# Editing an antibody Fv against a STAS/SEC14 domain protein

The starting design was an antibody Fv set against a helical patch and neighbouring loops of a STAS/SEC14 domain-containing protein from Verrucomicrobiaceae. All structures and changes in binding described here were computed, and none was measured.

Target sequence: MSATLLDAADGIVTITINGRLSPEDLAAAHASAGAYLREWAGGSLLIHGEHFQGWTREGDWADLAFQTANDDLIRKMAIVGDTRWQDLVVIFTAKRMRPFPIEYFPIGQTDEALAWLKS

Starting design: VH: EVQLVQSGAEVKKPGDSLKISCKGSGYTSLFDLIGWVRQKPGKGLEWMGIISINFGIKRYSPSSLGQVSISVDKSISTAYLQWSSLKASDTAMYYCARFVLDEESPRPKIAFVYWGQGTLVTVSS VL: QSVLTQPPSVSAAPGQKVTISCSGSNSNFGSGRFSWYQQLPETAPKLLIYENSNRPSGIPDRFSGSKSGTSATLGITGLQTGDEADYYCGTFDIVEWTAVFGTGTKVTVL

A model of the two together, with the target as the first chain:
């Protein structure tokens, strides 16, 4: 699976992205994260994208309304990944149009990402 | 080969509505962004707005916000620019341009790479 | 109000070099990523340079770009009569999804 929920603790849901991300796997991971965010009445996201290799060309990317379904419950999102993907990720997440901050951290800066999420 | 084919020239009167189109063909990316660019007679290029074909998220320039509507029909790979009531000052050449973000490249092309042929809109009483 | 300022015109004889400046402010250029477009008479614009200095396939190396701070420069060496056109710089802010074009420069081959 290209996206999996790795952990949910201390107000942080951790998702790992491996290989080419599919819309089906993203939707499933988002639904799993949403369950914890609703249970906690809010929380933060840590996205491990160290092994991310882009998006699949197949699959239905046309309706991504699920991505914003839990926006009112998200406090912060940190993404850790290769800097070569940062520009595309900024566009894909629609960073400026979201009601919570999204920050991108290079590989090796997971501790900085966690500190930022807790601040 | 990526091509952008725009609808034909229009001669209109002030107060008329108008919807012009930009149809894409060839390979398309998940991150296809279609921009609209206006060029009034004897003037330079003016960006009007941009839309994601796949996400439906869009932005307008300050001068275009509330003046035009940008939309897409993903099923036919077509972007639209629409006026509810044209003014004489809307007389211009209108280009669509594809902003390509190549997800297979570590250095994406942050630019308007492909351009339509233009749609001349003439608004006169 | 975003403005990218270019000289209105430049001219030179065939075989010579011309340069075109494009300047703005830091508030217009978070990333500082410049592109350059050629518009031949009565045609659509064509991309010459992206990401300050990169040429797309099919653009000859006599077209070059560079950037310093909030200023960009397009160079054309070995000027040819077919280079007579209007040239525009441009920027795109990937966070705000906003673009700005320069005021344009007419190149005349003498």
């Amino acid at each position: 699976m290209s996206a999996t929920l790795l952990d949910a603790a201390d107000g942080i849901v951790t998702i790992t992205i491996n290989g080419r991300l599919s819309p089906e796997d993203l939707a499933a991971a988002h639904a799993s994260a949403g369950a914890y965010l609703r249970e906690w009445a809010g929380g933060s996201l840590l996205i491990h994208g160290e092994h991310f290799q882009g998006w699949t060309r197949e699959g239905d990317w046309a309706d991504l309304a699920f991505q914003t379904a839990n926006d009112d419950l998200i406090r912060k999102m940190a993404i850790v990944g290769d800097t070569r993907w940062q520009d595309l990720v900024v566009i894909f997440t629609a960073k400026r149009m979201r009601p919570f901050p999204i920050e991108y951290f290079p590989i090796g800066q997971t501790d900085e990402a966690l500190a930022w999420l807790k601040s | 080969e990526v091509q952008l084919v725009q609808s034909g020239a229009e001669v209109k009167k002030p107060g008329d509505s108008l919807k012009i189109s930009c149809k894409g063909s060839g390979y398309t990316s998940l991150f296809d962004l279609i921009g609209w660019v206006r060029q009034k007679p004897g003037k330079g290029l003016e960006w009007m707005g941009i839309i994601s074909i796949n996400f439906g998220i869009k932005r307008y320039s300050p001068s275009s916000l509330g003046q035009v509507s940008i939309s897409v029909d993903k099923s036919i790979s077509t972007a639209y620019l629409q006026w509810s009531s044209l003014k004489a000052s809307d007389t211009a050449m209108y280009y669509c341009a594809r902003f390509v973000l190549d997800e297979e490249s570590p250095r994406p092309k942050i630019a308007f790479v492909y351009w339509g042929q233009g749609t001349l809109v003439t608004v006169s009483s | 109000q975003s403005v990218l300022t270019q000289p209105p015109s430049v001219s030179a004889a065939p075989g010579q070099k011309v340069t075109i400046s494009c300047s703005g402010s830091n508030s217009n250029f978070g990333s500082g990523r410049f592109s350059w477009y050629q518009q031949l008479p009565e045609t659509a614009p064509k991309l010459l340079i992206y990401e300050n200095s990169n040429r797309p396939s099919g653009i000859p190396d006599r077209f070059s770009g560079s950037k310093s701070g909030t200023s960009a420069t397009l160079g054309i060496t070995g000027l040819q009569t077919g280079d007579e056109a209007d040239y525009y710089c441009g920027t795109f802010d990937i966070v705000e999804w906003t673009a700005v074009f320069g005021t344009g420069t007419k190149v005349t081959v003498l």

Numbering runs sequentially along each chain. Binder residues are marked heavy or light, and residues without a chain name belong to the target.

The heavy chain covered a largely hydrophobic surface. Heavy F31 lay against target W55, L88 and F92, with heavy L30 on W55 and W61, and heavy F55 on L64 and F92. From CDR-H3, heavy L101 reached L88 and I91, and heavy E103 met W55. Light I94 and light W97 converged on target I91. Salt bridges joined heavy E104 to target R57, light R33 to D87, and light E96 to R96.

## Round 1: light V95N

Light V95N, in CDR-L3, was predicted to stabilize the complex and was kept. The valine had simply rested against target R96, whereas the asparagine also made a main-chain hydrogen bond with it. Since that bond used only backbone atoms, the side chain may have helped by letting the loop settle differently.

The heavy chain adjusted too. Heavy F31 reached I91, heavy N54 bonded to the backbone of A62, and heavy F55 moved from L64 to W61, while heavy E104 lost its salt bridge. The benefit may therefore have been spread across the interface.

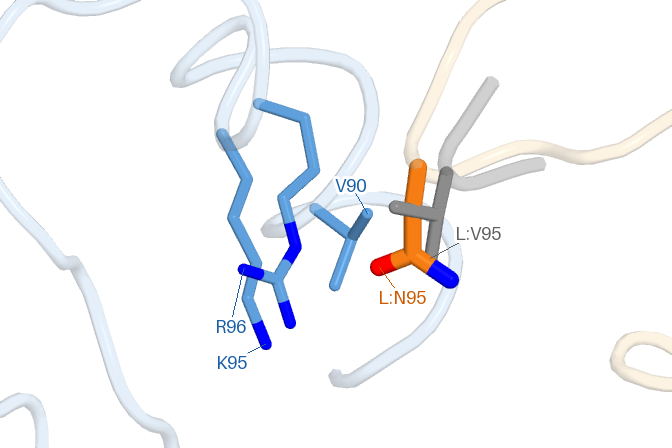
Light V95N near target V90, K95 and R96, with the old side chain in gray, the new one in orange and target residues in blue. In every panel, a dashed line is a polar contact in that particular model; some don't hold up in repeat predictions, and the text doesn't count them.

## Round 2: heavy S29T + heavy L101I + light N95D

The combination heavy S29T + heavy L101I + light N95D was predicted to be neutral, so the best design so far stood. Heavy T29 grazed target R57 as the serine had, and heavy I101 settled on L88 where the leucine had only brushed L88 and I91. Light D95 preserved the backbone bond to R96 but formed no salt bridge with it. Apparently little changed, although opposing effects could have cancelled.

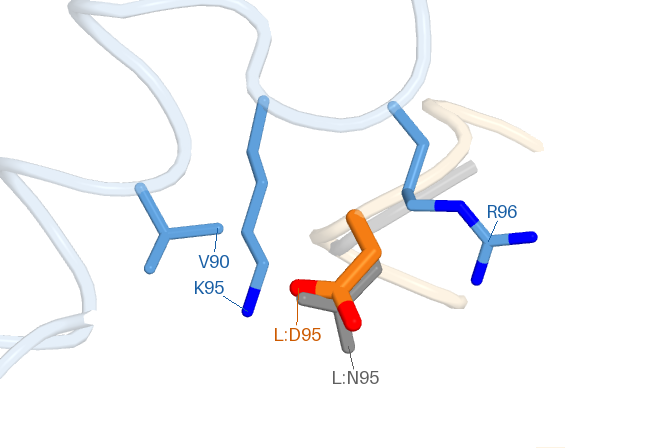
Light N95D beside target V90, K95 and R96.

## Round 3: heavy P108R

With heavy P108R, predicted binding was stronger, and the edit was carried forward. The CDR-H3 proline had touched target L88. Arginine retained that contact and added a hydrogen bond to the backbone of R84, while heavy E103 also came against L88. Arginine plausibly suited this site because its long aliphatic stem can lie along a leucine while its tip donates a bond to a carbonyl.

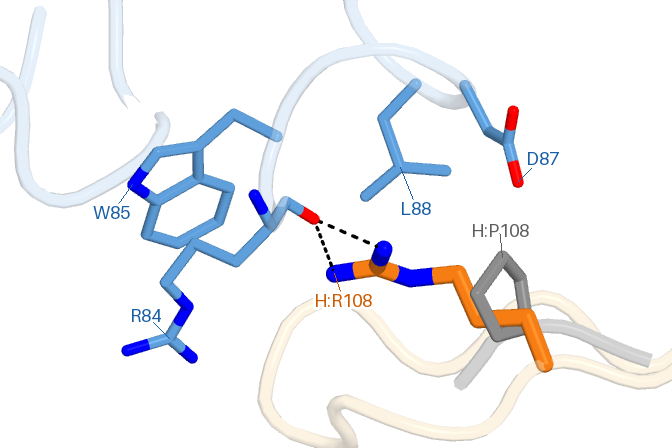
Heavy P108R with target R84, W85, D87 and L88.

## Round 4: heavy I110Y + light W97F

The Fv carrying heavy I110Y + light W97F was predicted to bind more tightly and became the best design so far. In CDR-H3, heavy I110 had scarcely reached target D87; the longer tyrosine lay against it and made a hydrogen bond. In CDR-L3, the smaller ring of light F97 held on to I91 but gave up M97.

Elsewhere, heavy E103 gained a salt bridge to R20 and a bond to the W55 backbone, light N95 lost its backbone bond, and heavy R59 came close to the similarly charged R96. The tyrosine was an attractive explanation, but this round could not separate the edits.

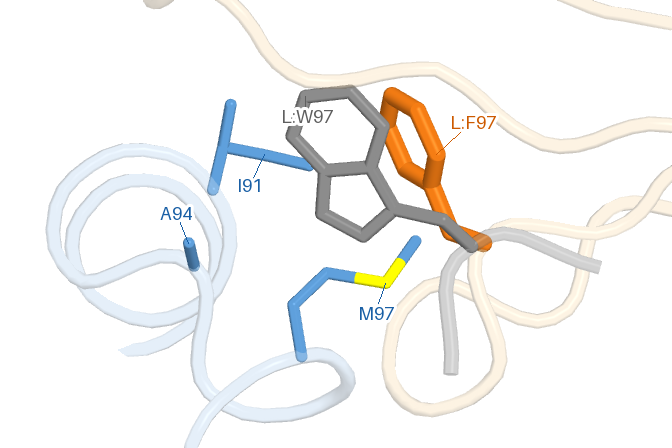
Light W97F with target I91, A94 and M97.

## Round 5: heavy F31M + heavy Y110I

Heavy F31M + heavy Y110I was predicted to destabilize the complex severely and was dropped. In CDR-H1, heavy M31 still met target W55, L88 and I91, but missed F92, which the phenylalanine had reached. Heavy I110 had no lasting hold on D87. Both the loss of aromatic packing and the loss of the hydrogen bond could have contributed.

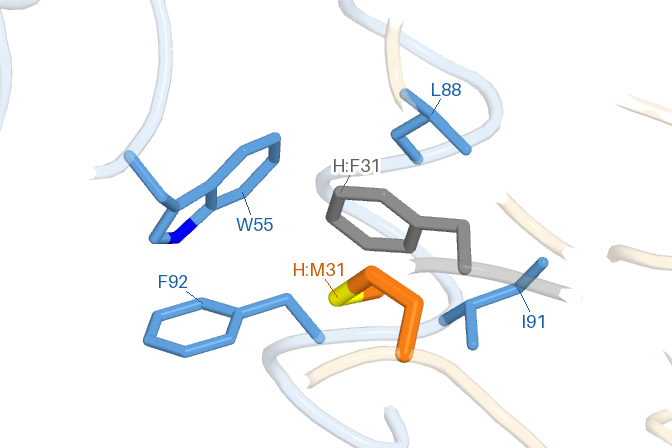
Heavy F31M among target W55, L88, I91 and F92.

## Round 6: heavy Y110L

On its own, heavy Y110L gave weaker predicted binding, so the tyrosine stayed. Leucine only skimmed target D87 and had no hydroxyl to offer its carboxylate. Heavy E103 also let go of W55 and ceded R20 to heavy E104. This isolated edit suggested that the tyrosine's reach and polar tip mattered, and that hydrophobic bulk was a poor substitute.

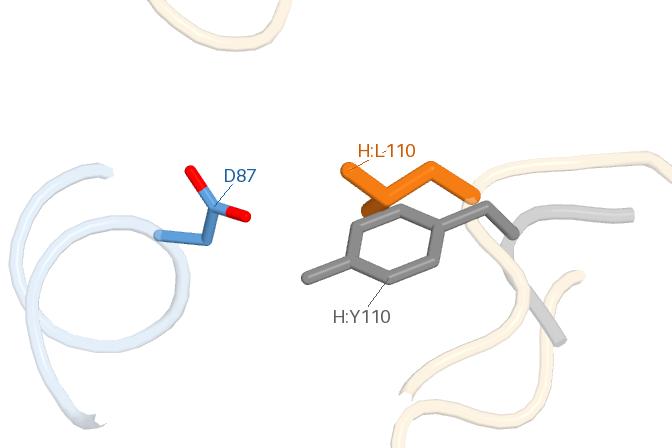
Heavy Y110L next to target D87.

## Round 7: heavy R108L

Heavy R108L was predicted to be strongly deleterious and was not retained. The arginine's bond to the target R84 backbone and its contact with L88 disappeared, leaving a nonpolar leucine against the charged D87. Heavy E103 lost its polar links to R20 and W55 as well. The arginine may thus have helped position the CDR-H3 loop in addition to making its own contacts.

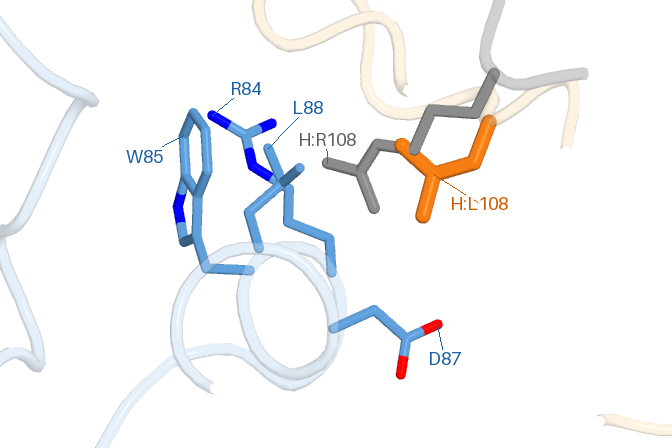
Heavy R108L with target R84, W85, D87 and L88.

## Round 8: heavy F31M + heavy Y110H

Predicted binding was much weaker with heavy F31M + heavy Y110H, and neither edit was kept. Methionine again fell short of target F92. Histidine can form hydrogen bonds, but it is shorter than tyrosine and made only a glancing contact with D87. A polar ring at heavy 110 did not rescue the methionine design, though each edit's share of the loss remained unknown.

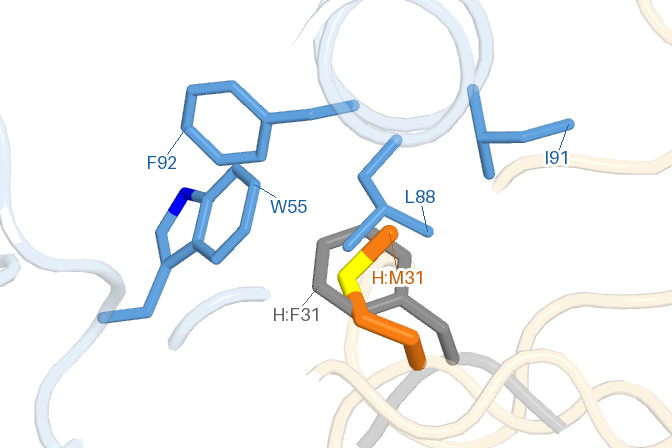
Heavy F31M shown with target W55, L88, I91 and F92.

## Round 9: heavy E103F + light I94N

The design with heavy E103F + light I94N was predicted to bind far more weakly and was set aside. The glutamate had paired with target R20 and R57, bonded to the W55 backbone, and lain against W55 and L88. Phenylalanine kept only the packing on W55. Light N94 gained a hydrogen bond to D87 but surrendered the isoleucine's contact with I91. The new bond apparently could not make up for the lost charge pairing and hydrophobic contact.

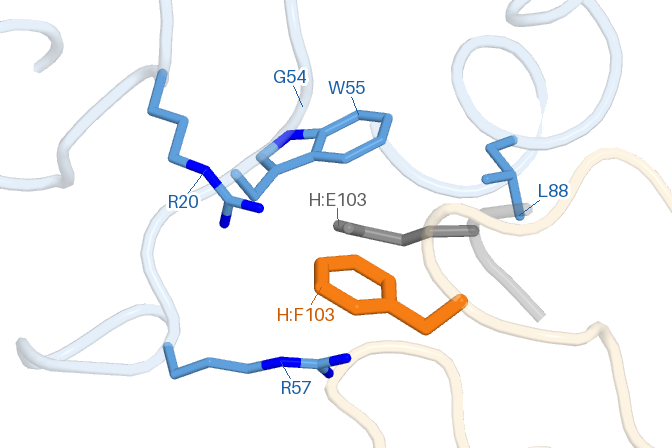
Heavy E103F with target R20, W55, R57 and L88.

## Round 10: heavy L101F + heavy E103D + heavy R108A

Together, heavy L101F + heavy E103D + heavy R108A were predicted to destabilize the complex greatly, and all were discarded. Heavy F101 sat more fully on target L88 and I91 than the leucine had. However, heavy D103 kept the glutamate's charge without its salt bridges or backbone bond, presumably for lack of reach, and heavy A108 made no persistent contact. These losses could have hidden any benefit from the phenylalanine.

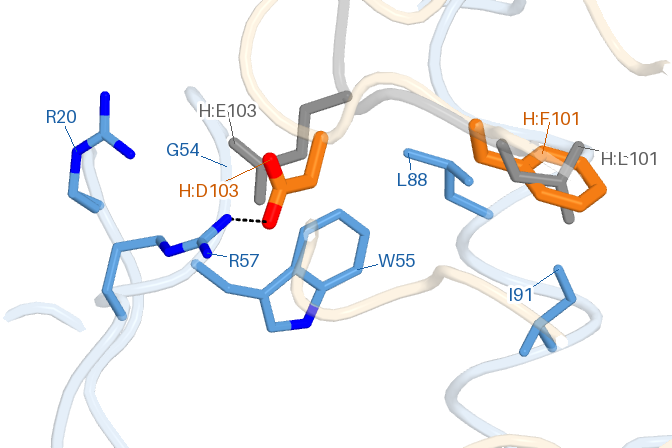
Heavy E103D and heavy L101F with target R20, W55, R57, L88 and I91.

## Round 11: heavy F31K + heavy L101V

Heavy F31K + heavy L101V was predicted to be highly deleterious, leaving the best design so far unchanged. The Fv could not be placed reliably on the target, so there were no new contacts to interpret. Putting a charged lysine where heavy F31 had sat among W55, L88, I91 and F92 was a plausible cause, but the shortening at heavy 101 could not be excluded.

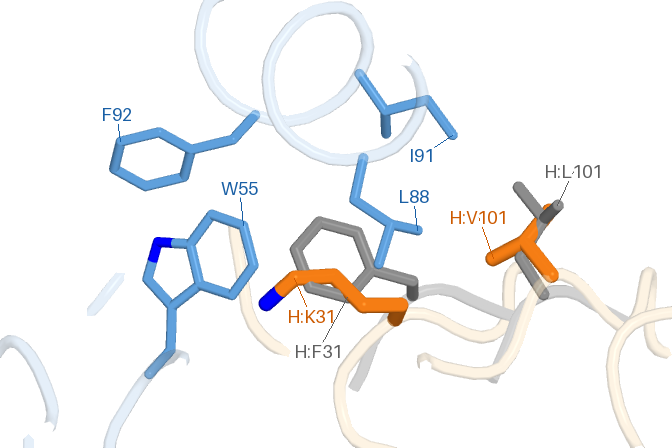
Heavy F31K and heavy L101V with target W55, L88, I91 and F92.

## Round 12: heavy R59Y

Heavy R59Y, in CDR-H2, left predicted binding essentially unchanged and was not adopted. The arginine had placed a positive charge near target R96. Tyrosine removed that charge, hydrogen-bonded to R96, and lay against both R96 and M97. These contacts looked more favorable and did not explain the neutral result.

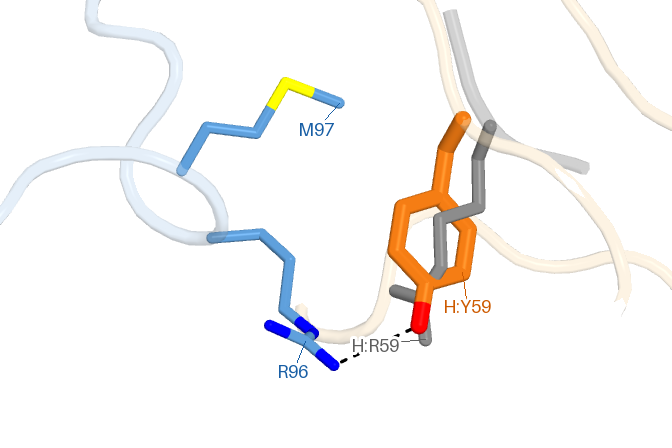
Heavy R59Y beside target R96 and M97.

## Round 13: heavy R108P

The reversion heavy R108P was predicted to weaken binding sharply, and arginine remained. Proline lost the bond to target R84 and did not recover its earlier contact with L88. Heavy E103 also came away from R20 and W55. The penalty was more pronounced than the gain in round 3, perhaps because the interface had since come to depend on the arginine.

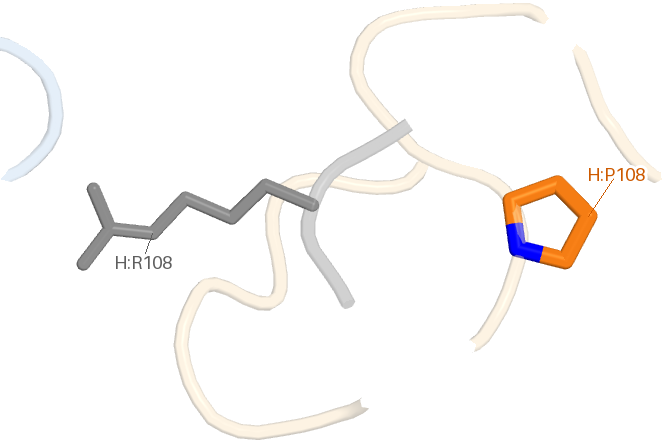
Heavy R108P, with the previous binder overlaid on the new pose and no target residues drawn.

## Round 14: heavy F31E

Heavy F31E was predicted to destabilize the complex markedly and was rejected. The glutamate touched only target L88, abandoning W55, I91 and F92, and neighbouring heavy L30 lost W55 and W61. Here the damage could be assigned to heavy 31 alone. The likely reason was that a carboxylate is costly to strip of water and cannot replace a ring among hydrophobic side chains, a reading consistent with the methionine and lysine designs.

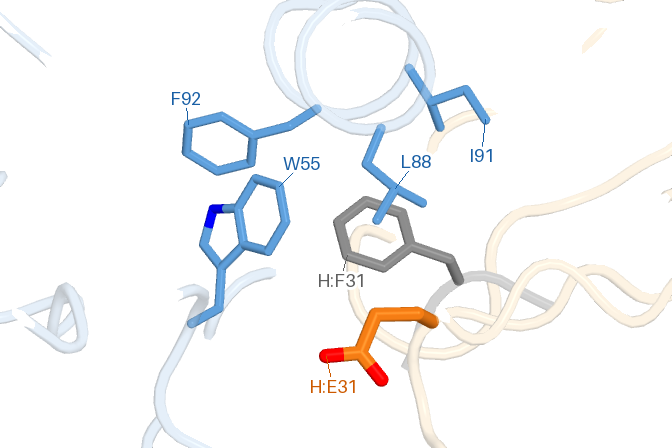
Heavy F31E with target W55, L88, I91 and F92.

## Round 15: heavy F99I + light G30E + light I94V

Heavy F99I + light G30E + light I94V was predicted to be beneficial, and the whole set entered the best design so far. Light V94 kept the contacts with target D87 and I91 and added V90, while light F97 reached M97. Neither heavy 99 in CDR-H3 nor light 30 in CDR-L1 consistently touched the target before or after, so any effect of theirs was probably indirect. No single edit could be credited.

Heavy E103 lost its bond to the W55 backbone, and the R20 salt bridge passed to heavy E104. Those particular links from heavy E103 were evidently dispensable in this setting.

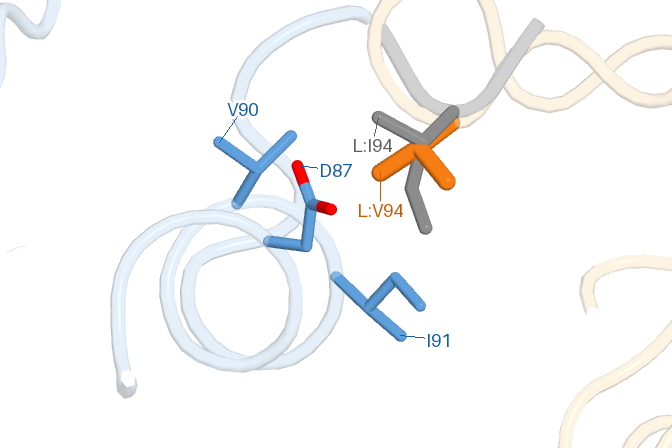
Light I94V with target D87, V90 and I91.

## Round 16: heavy F55E + heavy R59S + heavy E103L

With heavy F55E + heavy R59S + heavy E103L, the Fv was predicted to bind much more weakly, and the edits were dropped. In CDR-H2, heavy F55 had lain against target W61 and F92; glutamate left both and met the nonpolar I91. Heavy S59 hardly reached R96 and lost M97, while heavy L103 kept W55 but lost L88. Exchanging an aromatic ring for a charge probably hurt, although that edit was not tested alone.

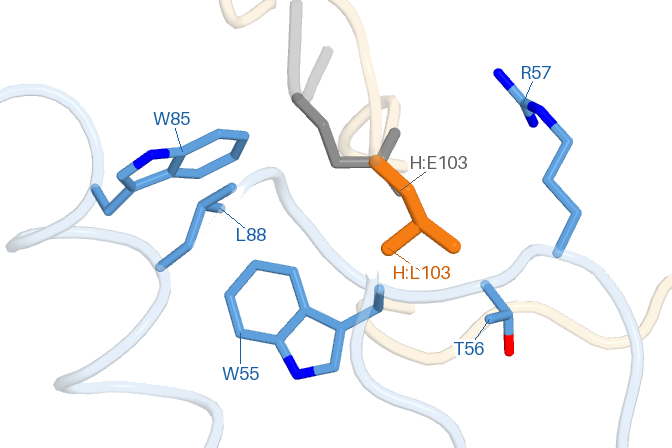
Heavy E103L with target W55, R57, W85 and L88.

## Round 17: light N95S + light F97Y

Light N95S + light F97Y was predicted to be deleterious and was not carried forward. Serine, like asparagine, only brushed target V90 and R96. Tyrosine stayed on I91 and bonded to its backbone, but lost M97. The new bond may not have repaid the lost packing and the cost of burying a hydroxyl, or the serine may have altered the loop's preferred shape.

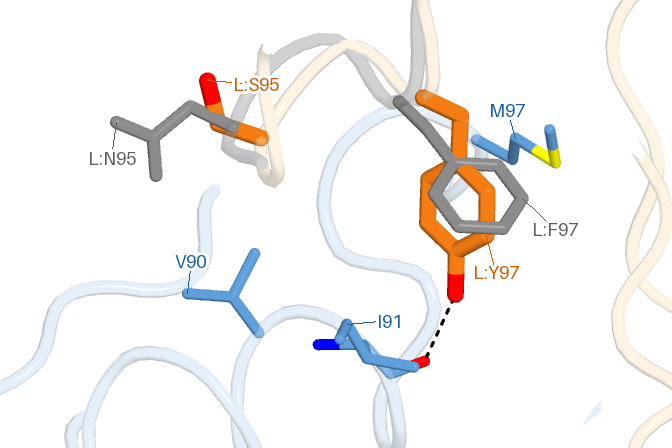
Light F97Y and light N95S with target V90, I91 and M97.

## The final design

The best design overall came from round 15, and its predicted binding was far stronger than that of the start, with a confidently modelled interface. It carried heavy F99I + heavy P108R + heavy I110Y and light G30E + light I94V + light V95N + light W97F.

Final design: VH: EVQLVQSGAEVKKPGDSLKISCKGSGYTSLFDLIGWVRQKPGKGLEWMGIISINFGIKRYSPSSLGQVSISVDKSISTAYLQWSSLKASDTAMYYCARIVLDEESPRRKYAFVYWGQGTLVTVSS VL: QSVLTQPPSVSAAPGQKVTISCSGSNSNFESGRFSWYQQLPETAPKLLIYENSNRPSGIPDRFSGSKSGTSATLGITGLQTGDEADYYCGTFDVNEFTAVFGTGTKVTVL

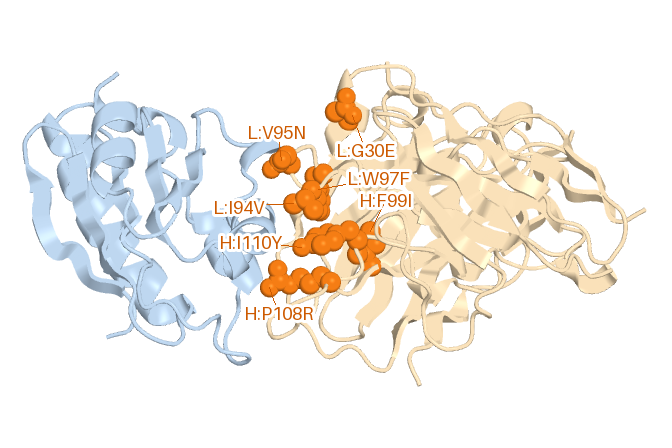
The whole final complex, with the target in pale blue, the binder in pale orange and side chains that differ from the start as orange spheres.

## What this target wants from a binder

The predictions favored nonpolar cover over target W55, W61, L88, I91 and F92. Phenylalanine at heavy 31 was central, supported by heavy L30 and heavy F55. Valine at light 94 and phenylalanine at light 97 extended that cover to V90 and M97, though both arrived with other edits.

Around this patch, the predictions favored long side chains with polar tips. The firmest cases were arginine at heavy 108, bonding to the target R84 backbone, and tyrosine at heavy 110, bonding to D87. The preferred design also retained glutamates at heavy 103 and heavy 104, which took turns pairing with R20, along with the salt bridges from light R33 to D87 and light E96 to R96.

The predictions argued against putting charge into the hydrophobic patch, or shorter nonpolar residues at heavy 108 and heavy 110. They also gave no reason to trade packing for an extra hydrogen bond: the designs that did so at light 94 and light 97 were both predicted to bind more weakly.